Biochemist: Our target is a putative beta-lactamase-inhibitor-like, PepSY-like domain-containing protein from Barnesiella, and the binder is a nanobody, numbered sequentially along its chain.

Target: MKKILCSFMVLFAWVAMSSCDDDKRVDYQYLPAAIHQFVDNYFADVQVLKAEEEDDEPRYKLWLSNGFELKFYRDGGWQEVDGNLQVLPSALQIGILPGNLLTYTATQYPDAGIVEVSRYRWGYQIELNTAPVTEVKFNNDGEVTTTGGGR

Starting nanobody: EVQLVESGGRLVRTGGSLRLSCAASGRTSGVFVMGWFRQAPGKEREVVAAISVYKGWSWHADFVKGRFTISRDNAKNTVYLQMNSLKPEDTAVYYCAAFFFIGSSGLVIRYWGQGTQVTVSS

This is the structural model for those sequences.
């Protein structure tokens, strides 16, 4: 039993590792229309270099030619916009963020830019390019909160 | 460059009302938020209320909720602050502010008006 398990695990792990990397990649062309609309609206001159599909939410991840990484739920709704320390484009901030969130951030962190935003059921979490990086959480109404865990 | 001109500040009694206005002129494209700040002597400038230019959302500080209301006239690039049930603690210089994105970059700069004095007597 134990000797068979070890041999079986080694063979299984080799097959799994070979399959996992290739099997996650998906053709962007066939992703939900809402994802295409999001990319076209906010990243019109940017190419999608790679798309992957995960088993869990967020379901889809995109890598863009400008260094941005995007995540989407199964229904095509955005979950994360990660600039990798690049400030999010102004049209995107206006288009997807609550006005209260933009107002608070502009007034309380006037020398910083938003470099990442994540959407959760409880609200939003942003990352600001302060030194060190600052995270701020907002409820769904765009008001600052401390209670929205990482879920 | 943009110019912000506040008006309407004056002396009023406790419990009174005022309406402040701020007209924006010049290069106003790119403004995404306008707001009212105040500064009492010896204190730091604090945000009172703000309004999004694009989505019509507004925000009010807790210390003025129910008493002050920000509004905007999109056709005139003017924001207003209706101030009701004024208290002596509301005595301050009130500043209009406009917040800009620098082109498409998402970086923000701020412009201020010269301020208007509100004095609330006991």
């Amino acid at each position: 039993m134990k000797k068979i398990l070890c041999s079986f695990m080694v063979l299984f792990a080799w097959v799994a590792m070979s399959s996992c990397d290739d099997d996650k990649r998906v053709d962007y062309q066939y992703l939900p229309a809402a994802i295409h609309q999001f990319v076209d609206n906010y990243f019109a001159d940017v190419q999608v270099l790679k798309a992957e599909e995960e088993d869990d939410e967020p379901r889809y991840k995109l890598w863009l030619s400008n260094g941005f990484e995007l995540k989407f739920y199964r229904d095509g709704g955005w979950q994360e916009v990660d600039g990798n320390l690049q400030v999010l484009p102004s049209a995107l901030q206006i288009g997807i963020l609550p006005g209260n969130l933009l107002t608070y951030t502009a007034t309380q962190y006037p020398d910083a830019g938003i470099v990442e935003v994540s959407r959760y059921r409880w609200g939003y979490q942003i990352e600001l390019n302060t030194a060190p990086v600052t995270e701020v959480k907002f409820n769904n109404d765009g008001e600052v909160t401390t209670t929205g865990g990482g879920r | 460059e943009v110019q912000l001109v506040e008006s309407g500040g004056r002396l009023v009694r406790t419990g009174g009302s005022l309406r402040l206005s701020c007209a924006a002129s010049g290069r106003t494209s790119g403004v995404f938020v306008m707001g009212w700040f105040r500064q009492a002597p010896g204190k730091e400038r604090e945000v009172v209320a703000a309004i999004s230019v694009y989505k019509g959302w507004s925000w009010h500080a807790d210390f003025v909720k129910g008493r002050f209301t920000i509004s905007r006239d999109n056709a005139k690039n003017t924001v207003y602050l209706q101030m009701n049930s004024l208290k002596p603690e509301d005595t301050a210089v009130y500043y209009c502010a406009a917040f800009f994105f620098i082109g498409s970059s998402g970086l923000v700069i701020r412009y201020w008006g010269q301020g208007t004095q509100v004095t609330v007597s006991s």

Which site are we looking at?

Structural biologist: A largely helical stretch with adjoining loops, from target V87 to D111. Every structure and change in binding here comes from computation, not measurement. The starting nanobody has no reliably modelled position on the target.

Biochemist: What does W57I/F101Y/S104T do, with one mutation in CDR2 and two in CDR3?

Structural biologist: It is expected to hurt, so the start remains the working design. Neither version is placed reliably, so contacts cannot explain the result.

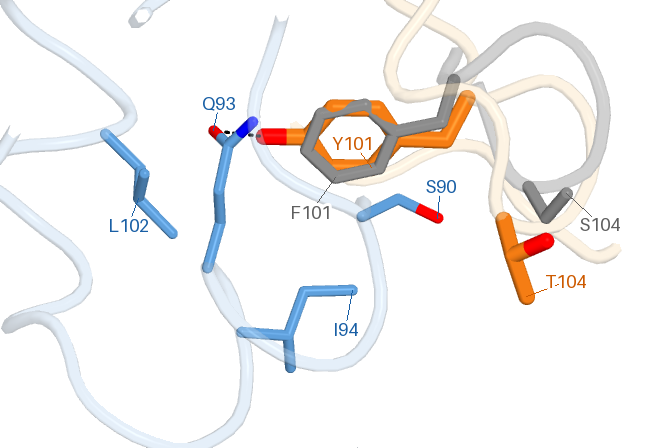
F101Y and S104T near target S90, Q93, I94 and L102, with old side chains gray, new ones orange and target residues blue. Throughout, dashed lines are the polar contacts of just the one model drawn; the text follows the consensus of the predictions, so the two can differ.

Biochemist: And G106H, in CDR3?

Structural biologist: Predicted affinity falls, and glycine stays. Histidine adds a ring where there was no side chain, but the binding mode is too uncertain to say what it meets.

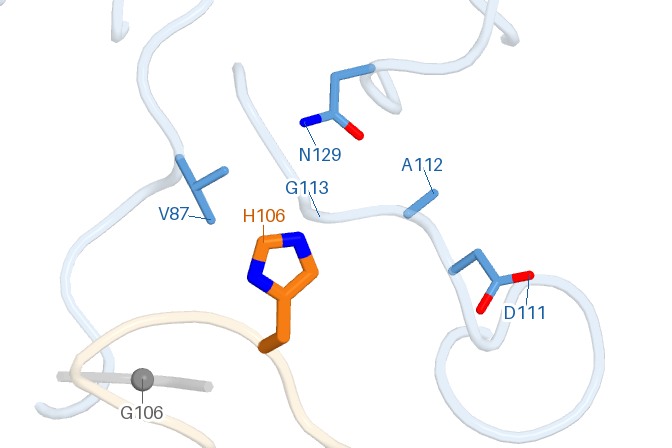
G106H near target V87, D111 and N129, with the old binder laid onto the new pose.

Biochemist: What about W57S, in CDR2?

Structural biologist: This variant is far more likely to bind, by the model, and becomes the working design. The nanobody now has a well-defined position, with its S57 resting against target G99 and hydrogen-bonding to target N100, including its backbone. A small residue probably fits where tryptophan's bulk cannot.

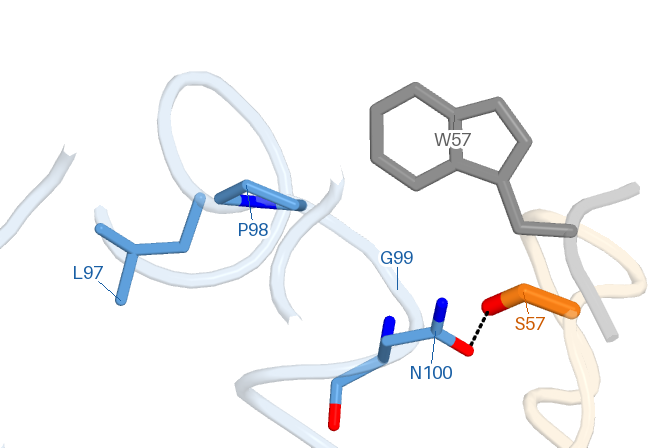
W57S beside target L97, P98, G99 and N100.

Biochemist: How does V33K fare in CDR1?

Structural biologist: It is computed to be strongly unfavorable. Valine sits against target T103, whereas lysine leaves the complex poorly defined. A long, charged chain plausibly suits this close contact badly, so valine stays.

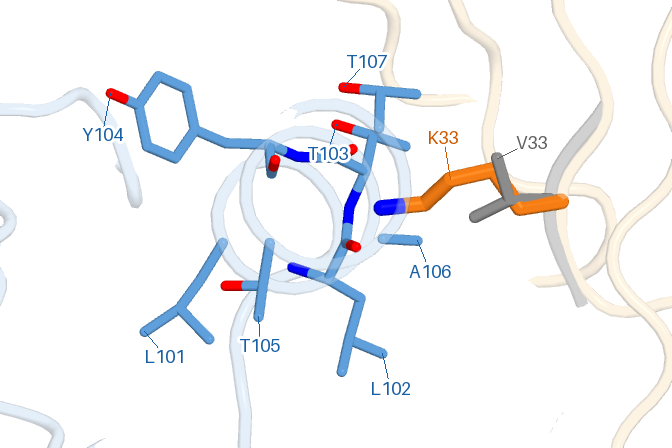
V33K laid onto the earlier design's pose, near target L102, T103 and A106.

Biochemist: And F101V, in CDR3?

Structural biologist: Predicted affinity falls sharply. Phenylalanine spans target S90, Q93 and I94, and with valine the model finds no convincing arrangement. The shorter side chain probably cannot cover that helical surface.

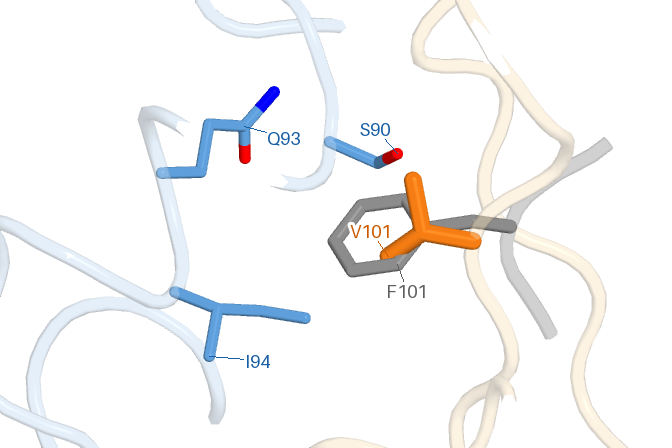
F101V beside target S90, Q93 and I94.

Biochemist: What about the same substitution nearby, F99V?

Structural biologist: That is also expected to hurt badly. The ring lies against target A106 and T107, and without it the placement becomes unreliable. It may bury their methyl groups better than valine can. Both phenylalanines stay.

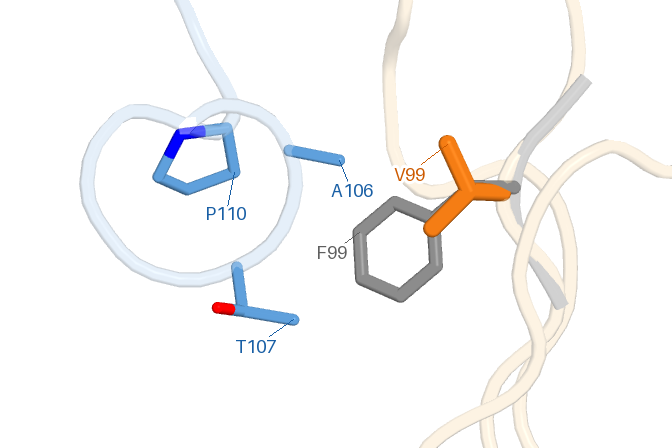
F99V laid onto the earlier design's pose, near target A106, T107 and P110.

Biochemist: What happens with A50Q, in CDR2?

Structural biologist: Predicted affinity is about level, so alanine stays. It only grazes target T103 and T107, while glutamine contacts target N100 and T103 and hydrogen-bonds to the latter. The nanobody also shifts: its F32 trades target A106 for I94 and L102, and its W59 gains a contact while V47 and S52 lose contacts. These changes may cancel.

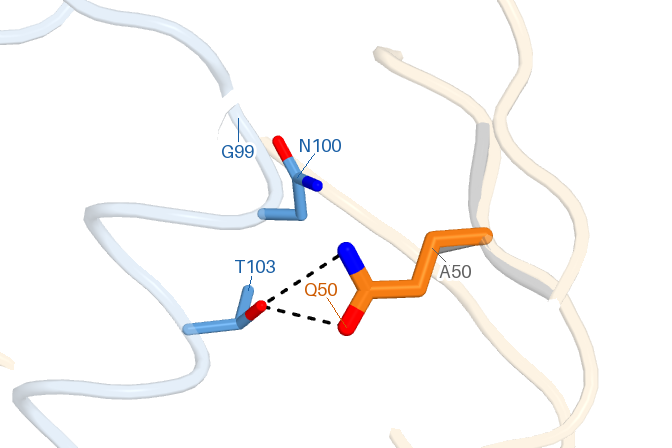
A50Q near target G99, N100 and T103, with the old binder laid onto the new pose.

Biochemist: And F100A, in CDR3?

Structural biologist: It is computed to be favorable and joins the working design. Neither residue touches the target consistently, although binder F32 gains contact with target L102. Any benefit seems indirect, perhaps from letting neighboring loops settle.

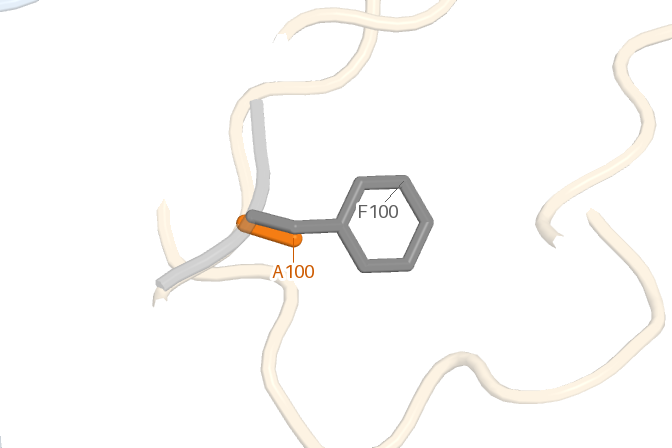
F100A, with no target residue close enough to draw.

Biochemist: What does G106F do?

Structural biologist: The variant is far less likely to bind, by the model. Glycine skims target V87 through S90 and Q93, while phenylalanine leaves no dependable binding mode. The loop may need glycine's small size or backbone freedom, and G106 remains.

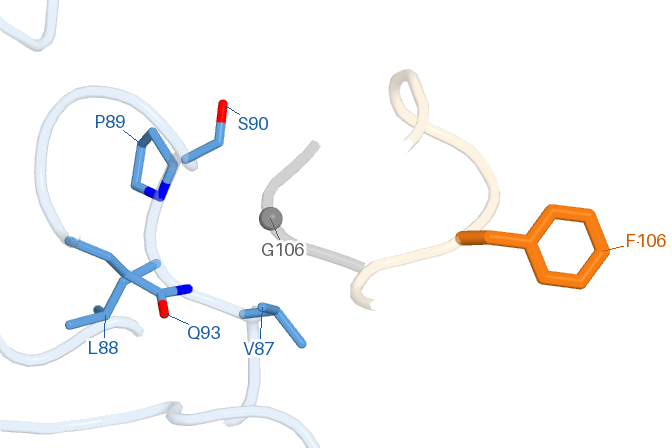
G106F laid onto the earlier design's pose, near target V87, P89, S90 and Q93.

Biochemist: How about I51L/S57G/G103A, across CDR2 and CDR3?

Structural biologist: Predicted affinity rises, and all three carry forward. Binder residue 51 brushes target T103 either way. G57 gives up serine's contact with target G99 and its hydrogen bond to the N100 backbone. In CDR3, A103 loses glycine's backbone hydrogen bond to target S90, but binder S104 gains one. These contacts do not clearly explain the gain, and no single mutation can take credit.

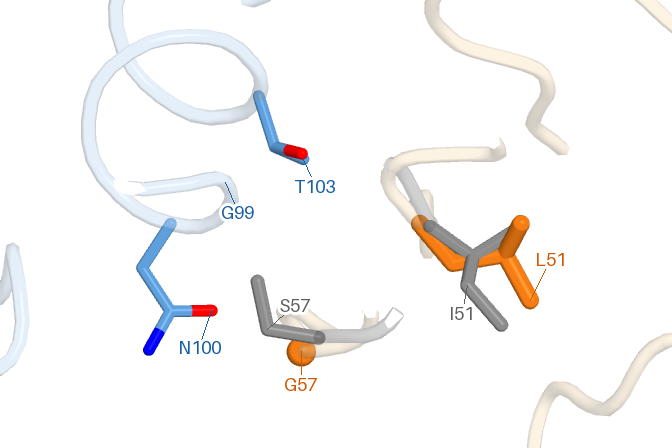
S57G and I51L near target G99, N100 and T103.

Biochemist: And L107I, in CDR3?

Structural biologist: It is computed to be roughly neutral, so leucine stays. Both isomers touch target V87 only lightly, which may be why their branching matters little.

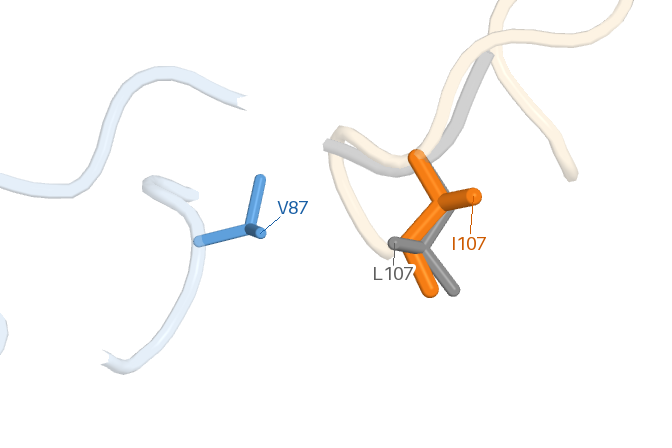
L107I beside target V87.

Biochemist: What comes of K55S/G56V/G106T, again in CDR2 and CDR3?

Structural biologist: Predicted affinity falls steeply, and the working design stands. Lysine lies against target L97 and hydrogen-bonds to the I94 and L97 backbone, whereas serine bonds to target G99's backbone. V56, like glycine, hardly meets target G99 and N100, and T106 settles against target V87. Replacing two glycines with branched residues could strain the loops, but the effects cannot be separated.

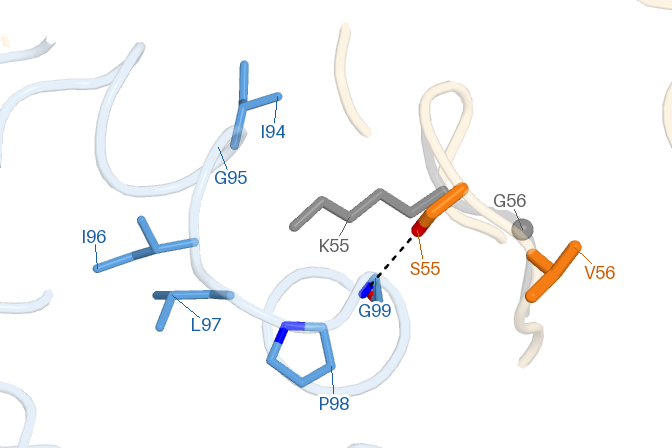
K55S and G56V near target I94, L97 and G99.

Biochemist: And K55D on its own?

Structural biologist: That is expected to help, and it enters the working design. Aspartate exchanges lysine's bonds for one to target G99's backbone. Binder G57 gains a backbone hydrogen bond to target T103, and binder W59 meets target Y104 and Q108, though binder S58 loses its bond to target N100. Since serine also reaches G99, the benefit may lie in this wider resettling of CDR2.

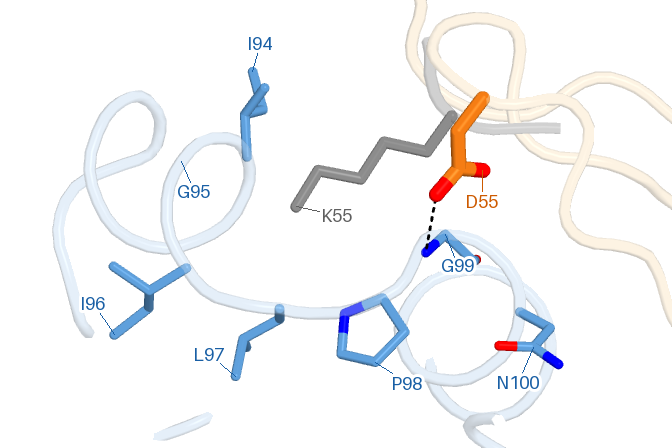
K55D near target I94, L97, G99 and N100.

Biochemist: What does G57A do?

Structural biologist: By the model, it makes binding less likely, so glycine stays. Alanine contacts target G99, but the backbone bond to target T103 disappears, and binder W59 loses target Q108. Even a methyl group appears to displace the loop.

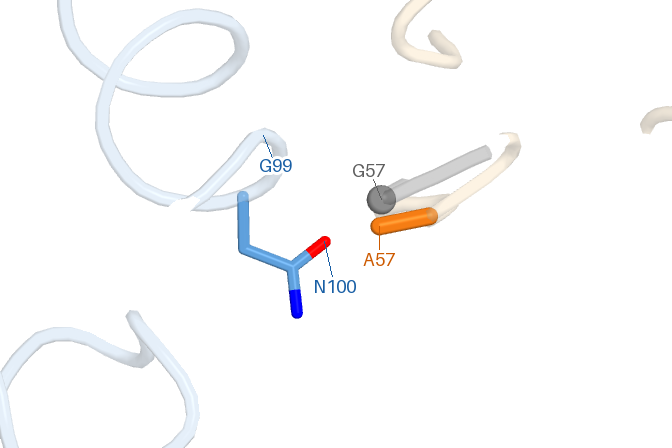
G57A beside target G99 and N100.

Biochemist: And R110M, in CDR3?

Structural biologist: Predicted affinity hardly moves, and arginine is retained. It rests on target P110 and forms a salt bridge with target D111, while methionine merely brushes P110. The salt bridge may contribute little, as is common when water competes for the charges.

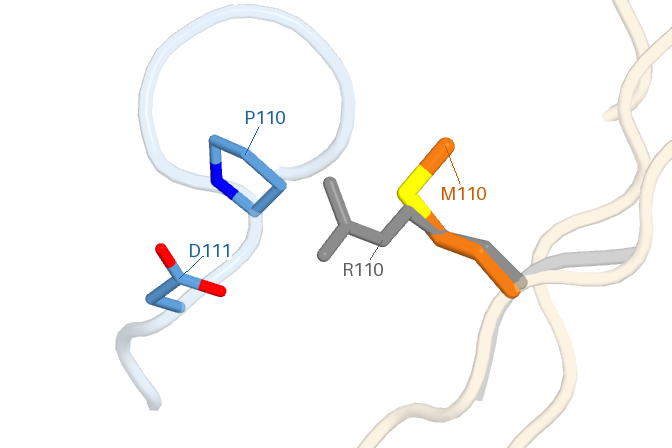
R110M beside target P110 and D111.

Biochemist: What about S52N/G57H/S104N, spanning CDR2 and CDR3?

Structural biologist: The combination is computed to be very unfavorable and is not kept. Binder S52 and G57 both make backbone hydrogen bonds to target T103. N52 instead bonds to target G99's backbone, and H57 leans on target N100. N104 loses serine's backbone bonds to target S90 and only grazes V87, while binder D55 loses its bond too. Larger side chains probably disrupt the close backbone approach, though none can be blamed alone.

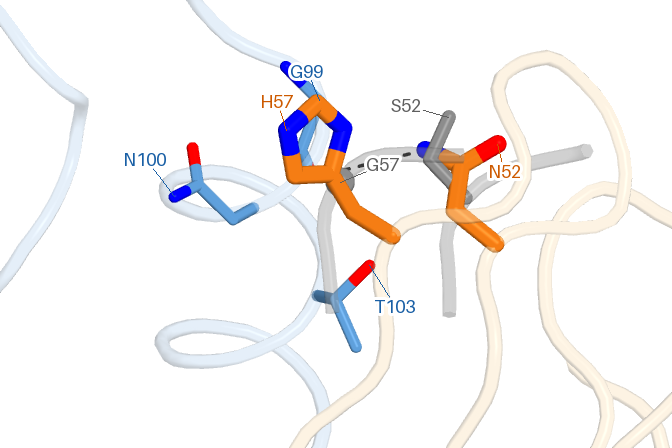
S52N and G57H near target G99, N100 and T103.

Biochemist: Which design comes out best overall?

Structural biologist: The one carrying I51L/K55D/W57G/F100A/G103A relative to the start. It is predicted to be far more likely to bind, with a confidently modelled interface.

Final nanobody: EVQLVESGGRLVRTGGSLRLSCAASGRTSGVFVMGWFRQAPGKEREVVAALSVYDGGSWHADFVKGRFTISRDNAKNTVYLQMNSLKPEDTAVYYCAAFAFIASSGLVIRYWGQGTQVTVSS

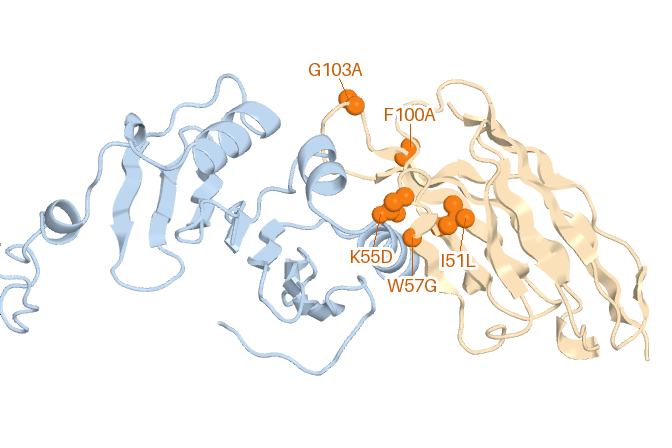
The final complex, with the target pale blue, the binder pale orange and side chains that differ from the start as orange spheres.

Biochemist: So what does this target want from a binder?

Structural biologist: The predictions favor nonpolar side chains against its helical surface: aromatic F101 on target S90, Q93 and I94, aromatic F99 on target A106 and T107, and compact V33 on target T103. Binder F32, V47, Y54, W59 and L107 extend that packing.

They also favor small residues where the binder's backbone comes close, with S52 and G57 bonding to target T103 and S104 to target S90. In the binder, aspartate is preferred to lysine at 55, and alanine to phenylalanine at 100, while 50, 107 and 110 tolerate the substitutions tried. The predictions argue against bulk at binder positions 57 and 106, lysine at 33, and trading the ring at 99 or 101 for valine.